# Mutating a minibinder against an HTH luxR-type domain-containing protein

The target was an HTH luxR-type domain-containing protein from Bacteroidota.

Target sequence: MKENLKNLENLHEVWSVAKPKKFSAYNKIKFDELTNSIMNSGPFYYYIIDFFDMSISNVSDSIYDIHDIEGRKATFDDVLKAMHPEDVDFVVKAEAFLTKFFSNNIHREKLLTYKISYCFRSKLRNGNYGLFNHQALMLTMDEDGGYGKSLNIHTHIDHLSNHNTYKISLIGLNGEPSFMNISLEDNGKNTIEFSKREIDIIRLISNGKSNEQIGQELVISPLTVKKHRSNILEKAECSNTAQLIKNCIQQGIL

Starting binder sequence: SEYEELVDLLGNLAEEGEVPKQRVHLVSQSIAQQVDGFMVSLKLNHKDGPDFKAEYKQLEEDRKLVMDFVKFMKPFAEAEKAADDAAASH

Modelled complex:
């Protein structure tokens, strides 16, 4: 009887001592860091650029959870200011390369058939830099065939990839081929081209589908699937499927 | 969710005539593929994480939402293409 009373008093004393005011203050500070470190639904933000005046519109509210932006009316300048200074040169050169590529007559009509993808670091709300994948899809062209409005999506990918290859991808839409590993250093000389069929196979492989399941879905034989898998690995200079999938995720193919 | 707001934006752009329905349909397919990529990456990098089940379930719901929008837009995109083709051929 007396021993039970003493044990209860000890438990109460332990619990009362364990409720320091410092603990609740630390929890507030760490909550923002925990949120930034864990991928939640909505790990991205988007906005529309109007290339006429470089204004942005339709900015998703998640931008304010991801970046430290003053006020509630983000501008394109706020997006650019968040970018890591060491990555700015790459981004400027990537955009210049892409603009020139699509300005040639033989490629201008293709602008609407590609999603552009590359990565850079941007400053998180906690002051640390995280790796972001930038994807852009042109929504409209101007009357003279120049840039109109684009949808831009920035995805925080630190938990998916911790390495920036400084490569550009063009992901084909509407049956167009995709291009991976576009390098500014060699003017795209070592670019990897994937047909739509090859991309479909890569996506099915990434979902754990067998050769038989892929063959059923694409209406081709399992032997043809196996040949495609081999050709894809050789083309991508990958020794195994895991390496291929990692590279495709990093490059925005997946 | 952010995906719900995004498909609502795309739907409004198509309804208002600012962006062709074919374009909105194509863009929405690309967004669905992005969700698939996130689901693959989550499995490869974080399947043993404490939040994996909840995060993966959220991505499955997001995927369904985007795919429902893709399916919704498809007949409008096809009708627009047919009308454009007919006008071009006279």
């Amino acid at each position: 009887m007396k021993e039970n009373l003493k044990n209860l008093e000890n438990l109460h004393e332990v619990w009362s001592v364990a409720k320091p005011k410092k603990f609740s203050a630390y929890n507030k500070i760490k909550f923002d860091e925990l949120t930034n470190s864990i991928m939640n639904s909505g790990p991205f933000y988007y906005y529309i650029i109007d290339f006429f005046d470089m204004s942005i519109s339709n900015v998703s509210d998640s931008i304010y959870d991801i970046h430290d932006i003053e006020g509630r009316k983000a501008t394109f300048d706020d997006v650019l200011k968040a970018m890591h200074p060491e990555d700015v040169d790459f981004v400027v050169k990537a955009e210049a390369f892409l603009t020139k590529f699509f300005s040639n007559n033989i490629h201008r009509e293709k602008l609407l058939t590609y999603k552009i993808s590359y990565c850079f670091r941007s400053k998180l709300r906690n002051g640390n830099y995280g790796l972001f994948n930038h994807q852009a899809l042109m929504l409209t062209m101007d009357e003279d065939g120049g840039y109109g409005k684009s949808l831009n999506i920035h995805t925080h990918i630190d938990h998916l990839s911790n390495h920036n290859t400084y490569k550009i991808s063009l992901i084909g839409l509407n049956g167009e081929p995709s291009f991976m590993n576009i390098s500014l250093e060699d003017n795209g000389k070592n670019t990897i081209e994937f047909s739509k069929r090859e991309i479909d196979i890569i996506r099915l492989i990434s979902n754990g589908k067998s050769n038989e399941q892929i063959g059923q879905e694409l209406v081709i034989s399992p032997l043809t699937v196996k040949k495609h898998r081999s050709n894809i690995l050789e083309k991508a200079e990958c020794s195994n499927t895991a390496q291929l999938i990692k590279n495709c995720i990093q490059q925005g193919i997946l | 969710s952010e995906y719900e707001e995004l498909v609502d934006l795309l739907g409004n752009l198509a309804e208002e005539g600012e962006v062709p329905k074919q374009r909105v349909h194509l863009v929405s397919q690309s967004i669905a593929q992005q969700v698939d990529g996130f689901m693959v990456s989550l499995k490869l990098n974080h399947k043993d994480g404490p939040d994996f089940k909840a995060e993966y379930k959220q991505l499955e719901e997001d995927r369904k939402l985007v795919m429902d929008f893709v399916k919704f837009m498809k007949p409008f995109a096809e009708a627009e293409k047919a009308a454009d083709d007919a006008a071009a051929s006279h």

Every structure and outcome described here came from computational prediction, and none was measured in an experiment.

## Lysine for Leu10, aspartate for Glu55

With lysine in place of Leu10 in the binder's helix 1 and aspartate in place of Glu55 in helix 3, predicted affinity fell steeply. Neither original residue had made a steady contact with the target, and the mutant could not be placed with confidence, so the contacts offered no explanation. Leu10 may have supported the binder's own fold, a role poorly suited to a charged side chain. The starting design remained the incumbent, the best design so far.

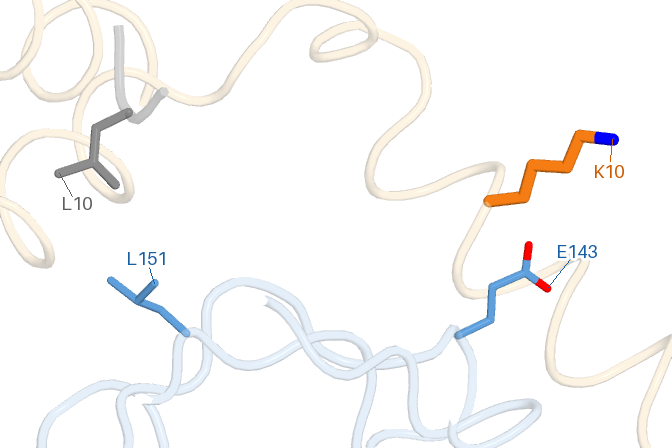
Lysine in place of Leu10, laid onto the earlier pose near target Glu143 and Leu151, with the old side chain gray, the new one orange and target residues blue. Dashes in these pictures mark polar contacts in a single prediction; the text follows the consensus of the predictions, so the two can differ.

## Tyrosine for Glu2, lysine for Leu10

Tyrosine in place of Glu2, paired in helix 1 with lysine in place of Leu10, sent predicted affinity far below the incumbent's. Glu2 had hydrogen-bonded to target Ser62 and rested against target Gly42 and Phe44, whereas the mutant had no reliable binding geometry. Lys10 was the natural suspect, being common to both discarded mutants, although it was never tested alone.

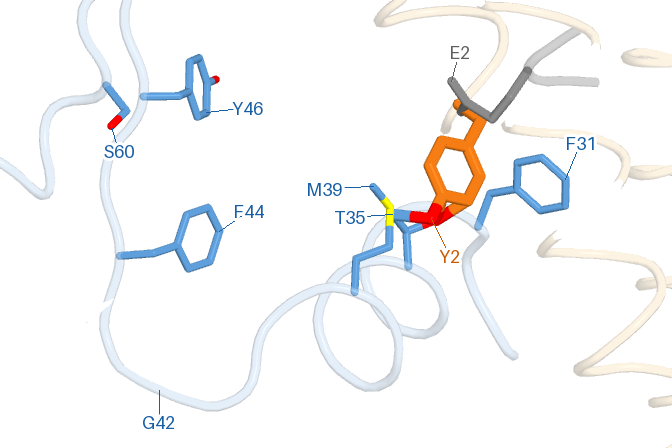
Tyrosine in place of Glu2, among target residues including Gly42, Phe44, Tyr46 and Ser60.

## Glutamine for Arg23, tyrosine for Phe72

Glutamine in place of Arg23 in helix 2 and tyrosine in place of Phe72 in helix 3 raised predicted affinity, making this mutant the incumbent. Like the arginine, Gln23 hydrogen-bonded to the target backbone at Leu112 and Met138 and lay against Leu112 and Leu139. A neutral amide can donate to backbone carbonyls, so these bonds needed no positive charge.

Position 72 had no steady target contact before or after. The binder shifted, however, so that Glu55 gained a hydrogen bond to target Asn40 while Glu2 left target Gly42. The gain could not be assigned to either mutation alone.

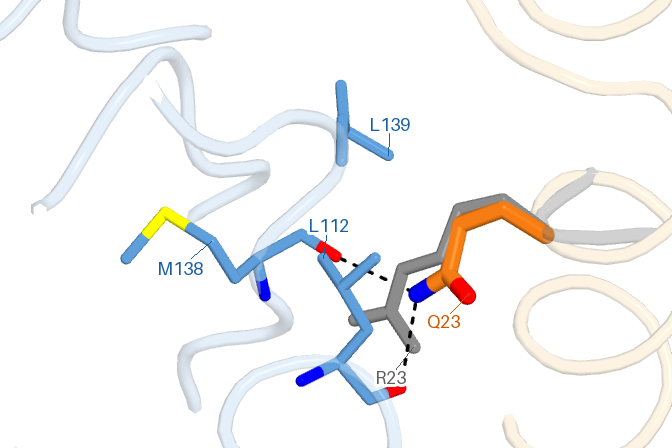
Glutamine in place of Arg23 beside target Leu112, Met138 and Leu139, with the old binder laid onto the new pose.

## Tyrosine for Asp8, tryptophan for Ser30

When the binder carried tyrosine in place of Asp8 and tryptophan in place of Ser30, predicted affinity fell, and the incumbent stood. Position 8, in helix 1, engaged the target in neither form. In helix 2, Ser30 had hydrogen-bonded to target Lys115. Trp30 instead bonded to target Gln135 and spread across Lys115, Ala136, Leu137, Leu151 and Ile153, while the binder moved and its Glu55 lost the bond to target Asn40.

Broader contact thus did not make a better design. The indole may have pushed the helix out of a more favorable position, though Tyr8 could also have contributed.

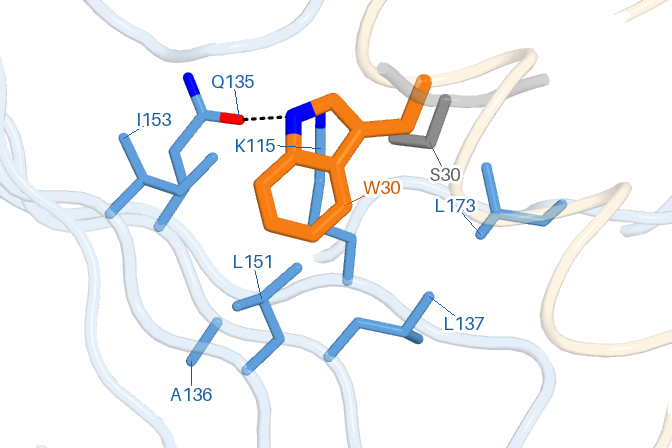
Tryptophan in place of Ser30, with target residues including Lys115, Gln135, Leu137 and Ile153.

## Isoleucine for Glu4, glutamate for Asp8

Isoleucine in place of Glu4 and glutamate in place of Asp8 left predicted affinity about level, and neither was kept. These helix 1 positions had no lasting contact with the target in either design. Binder Glu55 parted from target Asn40, suggesting that this interaction was worth little.

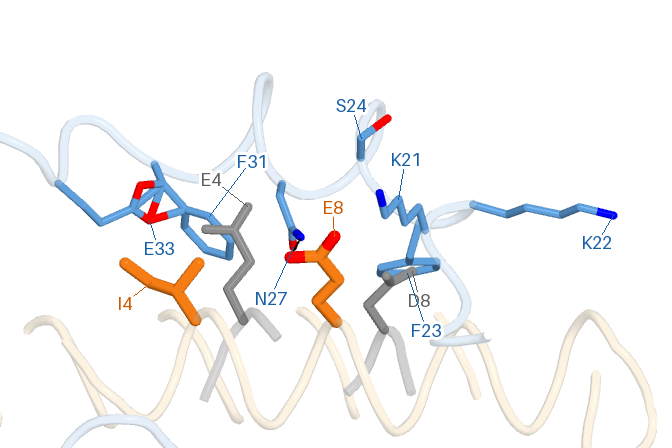
Glutamate in place of Asp8 and isoleucine in place of Glu4, with target residues including Lys22, Phe23, Asn27 and Phe31.

## Aspartate for Asn12, valine for Glu55

A mutant with aspartate in place of Asn12 and valine in place of Glu55 roughly matched the incumbent in predicted affinity and did not replace it. Position 12, in helix 1, found no steady partner either way. Valine could not reproduce the hydrogen bond to target Asn40 and only grazed target Ile38 and Ser41, a further sign that the bond was dispensable.

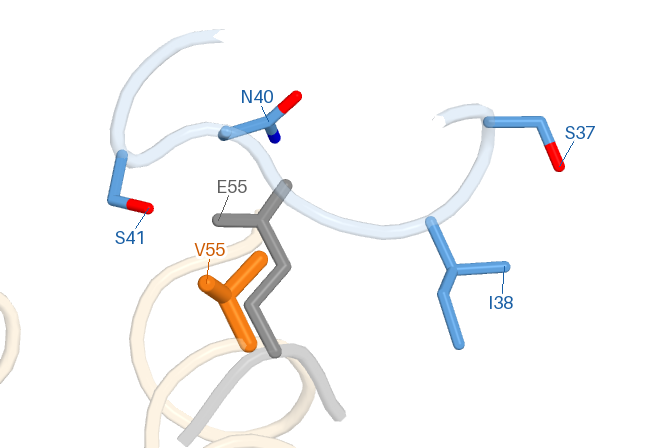
Valine in place of Glu55, near target Ser37, Ile38, Asn40 and Ser41.

## Arginine for Gln33, aspartate for Asn45

In helix 2, arginine in place of Gln33 and aspartate in place of Asn45 made no appreciable difference to predicted affinity. Gln33 had hydrogen-bonded to target Arg203; Arg33 stayed against that residue but brought two positive charges together. Asn45 had only brushed target His159 and Leu160, whereas Asp45 formed a salt bridge with target Lys246. Binder Ser30 also lost its bond to target Lys115. Gains and losses may have cancelled, and the incumbent was retained.

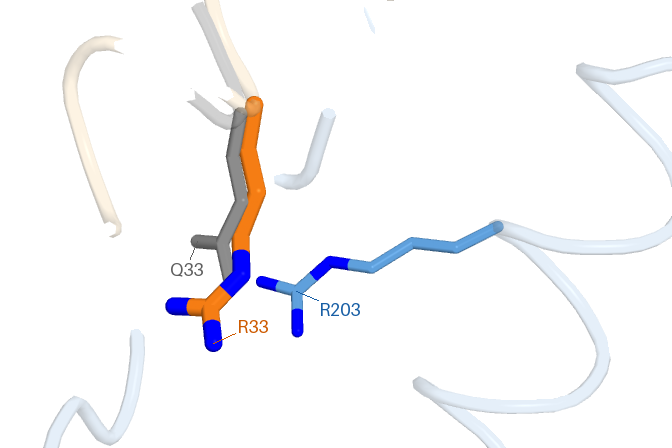
Arginine in place of Gln33, beside target Arg203.

## Arginine for Glu4, asparagine for Gly37

With arginine in place of Glu4 and asparagine in place of Gly37, predicted affinity held steady. Position 4 again had no stable target contact. Gly37, in helix 2, had lain at the edge of contact with target Ile249 and Leu254, and asparagine reached Leu254 and hydrogen-bonded to its backbone. Binder Glu55 meanwhile left target Asn40. The new bond perhaps only repaid the cost of removing water from the amide. Neither mutation was carried forward.

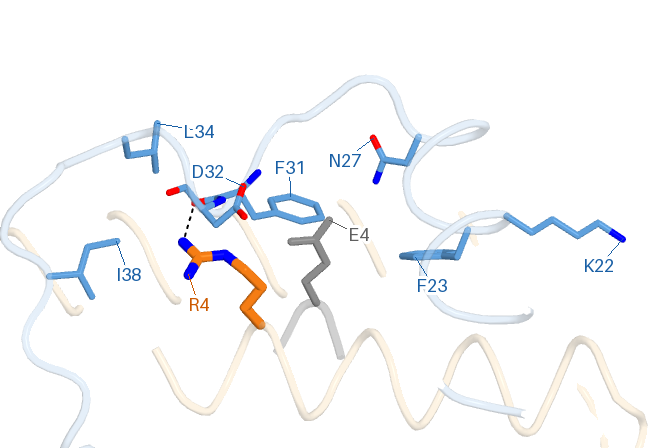
Arginine in place of Glu4, with target residues including Phe23, Asn27, Phe31 and Asp32.

## Alanine for Leu6, arginine for Glu15

Alanine in place of Leu6 and arginine in place of Glu15, both in helix 1, caused a large fall in predicted affinity and were discarded. Leu6 had nestled against target Tyr46 and Leu151. Alanine still met Tyr46, with a backbone hydrogen bond, but no longer reached Leu151, and binder Glu55 again left target Asn40. Since position 15 made no steady contact, lost hydrophobic packing at position 6 was the likelier cause, though the two mutations were not separated.

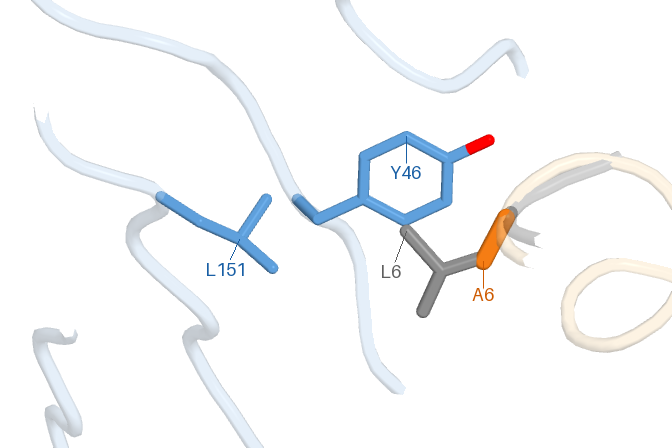
Alanine in place of Leu6, next to target Tyr46 and Leu151.

## Glutamine for Glu5, isoleucine for Leu13

Glutamine in place of Glu5 and isoleucine in place of Leu13 scarcely moved predicted affinity, so the incumbent stayed. Both helix 1 positions were peripheral. Residue 5 skimmed target Tyr46 in either form, and Ile13 added a faint contact with target Tyr26 to those with Ile48 and Leu139. Such light contacts apparently tolerated conservative changes.

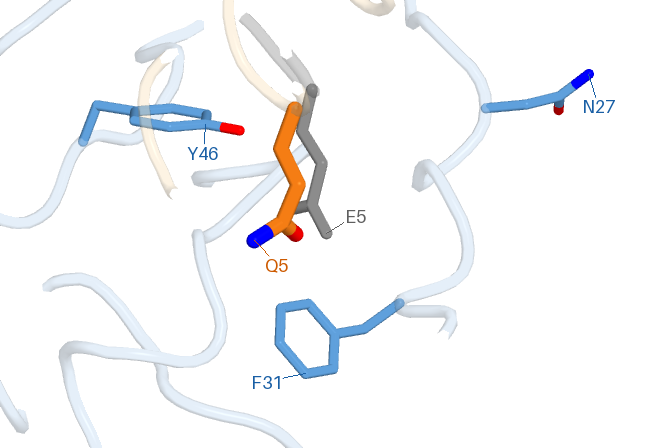
Glutamine in place of Glu5, near target Asn27, Phe31 and Tyr46.

## Serine for Asn12, histidine for Gln34

With serine in place of Asn12 and histidine in place of Gln34, predicted affinity rose, and both mutations entered the incumbent. Ser12 made only glancing contact with target Asp32. His34, in helix 2, preserved the glutamine's hydrogen bond to target Thr155 and added packing against Phe44 and Ile153 on the target's strands.

An imidazole offers both polar nitrogens and a flat face, which plausibly suited a hydroxyl with hydrophobic neighbors, although His34 was not tested alone. In the adjusted pose, binder Glu2 gained a bond to the backbone of target Ser62, while binder Phe38 and Glu55 left target Thr155 and Asn40, respectively.

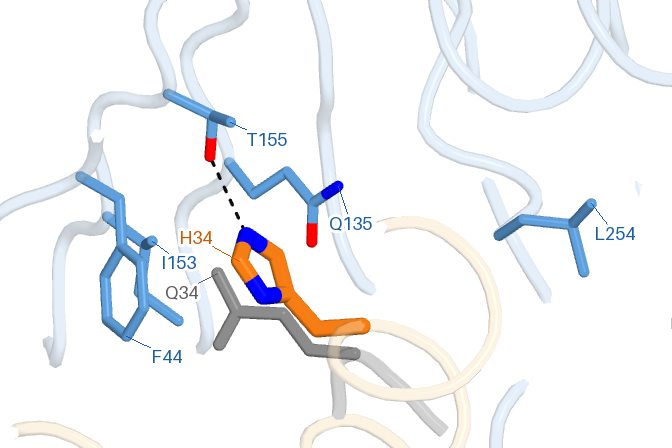
Histidine in place of Gln34, with target residues including Phe44, Ile153 and Thr155.

## Phenylalanine for Leu9, aspartate for Gln23

Phenylalanine in place of Leu9 and aspartate in place of Gln23 lowered predicted affinity sharply, leaving the incumbent in place. Leu9, in helix 1, had fitted against target Tyr46, Ile48 and Asn58, and Gln23 had bonded to the target backbone at Leu112 and Met138.

The mutant yielded no trustworthy pose, so any explanation was tentative. Aspartate is shorter than glutamine or arginine and, when ionized, cannot donate a side-chain hydrogen bond to a carbonyl. The phenyl ring may also have been too bulky for the leucine's site.

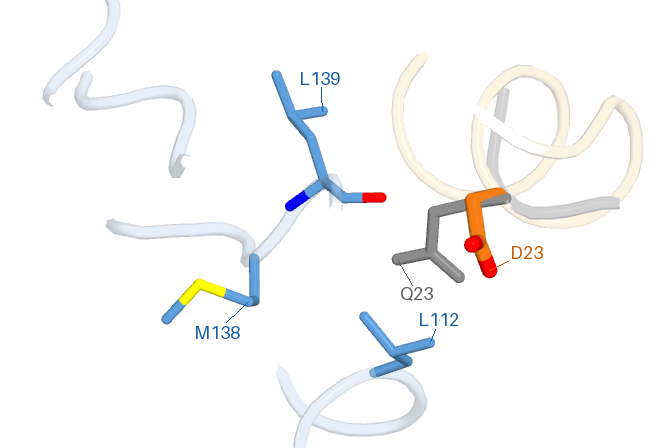
Aspartate in place of Gln23, laid onto the earlier pose beside target Leu112, Met138 and Leu139.

## Glutamine for Phe38 and Glu55

Glutamine in place of both Phe38 and Glu55 brought a rise in predicted affinity and a new incumbent. Phe38, in helix 2, had leaned on target Gly42 and Pro43, whereas Gln38 hydrogen-bonded to the Gly42 backbone. Glu55 had by then no steady contact, and Gln55 lightly touched target Asn40 and Ser41. The accessible backbone of this target loop may have favored an amide over an aromatic ring, but removing the charge at position 55 or the accompanying shift in pose could also have helped.

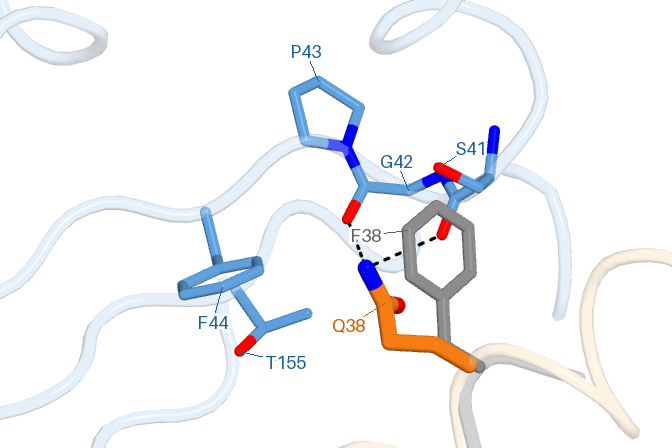
Glutamine in place of Phe38, with target Ser41, Gly42, Pro43, Phe44 and Thr155.

## Asparagine for Glu2, glutamine for Glu16

Asparagine in place of Glu2 and glutamine in place of Glu16 left predicted affinity essentially unchanged and were not adopted. Asn2 kept the contact with target Phe44 and a hydrogen bond to Ser62, but bonded to the target backbone at Phe44 instead of Ser62, seemingly an even exchange. Position 16, also in helix 1, had no steady partner in either form.

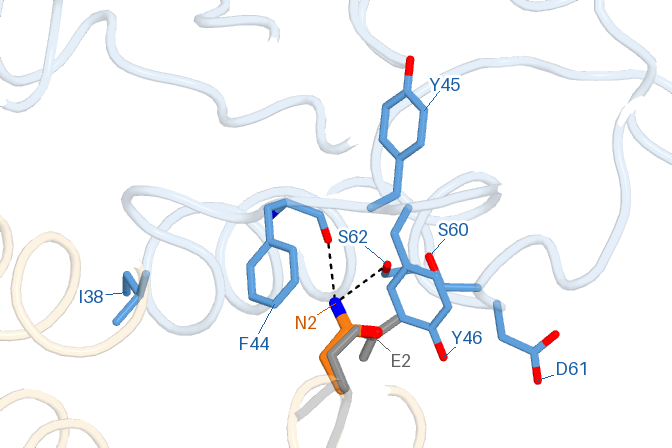
Asparagine in place of Glu2, with target residues including Phe44, Tyr46 and Ser62.

## The resulting design and the target's preferences

The best design overall carried Ser12, Gln23, His34, Gln38, Gln55 and Tyr72. Its predicted affinity was far above that of the starting binder, and its interface was modelled with confidence.

Final binder sequence: SEYEELVDLLGSLAEEGEVPKQQVHLVSQSIAQHVDGQMVSLKLNHKDGPDFKAQYKQLEEDRKLVMDFVKYMKPFAEAEKAADDAAASH

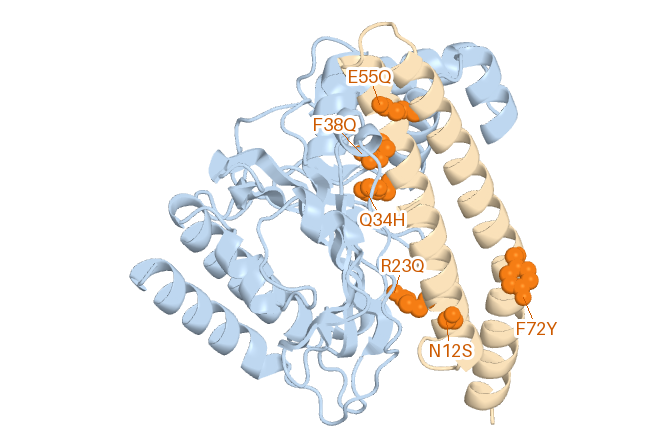
The whole final complex, with the target pale blue, the binder pale orange and side chains that differ from the start as orange spheres.

In binder helix 1, the predictions favored leucines at positions 6 and 9, covering target Tyr46, Leu151 and Ile48. Tyr3 lay against target Phe44, and either glutamate or asparagine at position 2 served as a partner for target Ser62.

In helix 2, they favored mainly neutral hydrogen-bonding side chains: glutamine at 23 for the target backbone at Leu112 and Met138, serine at 30 for target Lys115, histidine at 34 for target Thr155 and its hydrophobic neighbors, and glutamine at 38 for the backbone of target Gly42. Binder Gln33 bonded to target Arg203, while the unmutated Val19 and Val27 covered target Leu139.

The changes to avoid, each seen only alongside another mutation, were lysine at 10, tyrosine at 2, alanine at 6, phenylalanine at 9, aspartate at 23 and tryptophan at 30. Overall, the predictions favored keeping the aliphatic contacts intact and matching the target's polar groups, especially its backbone, with side chains of suitable reach.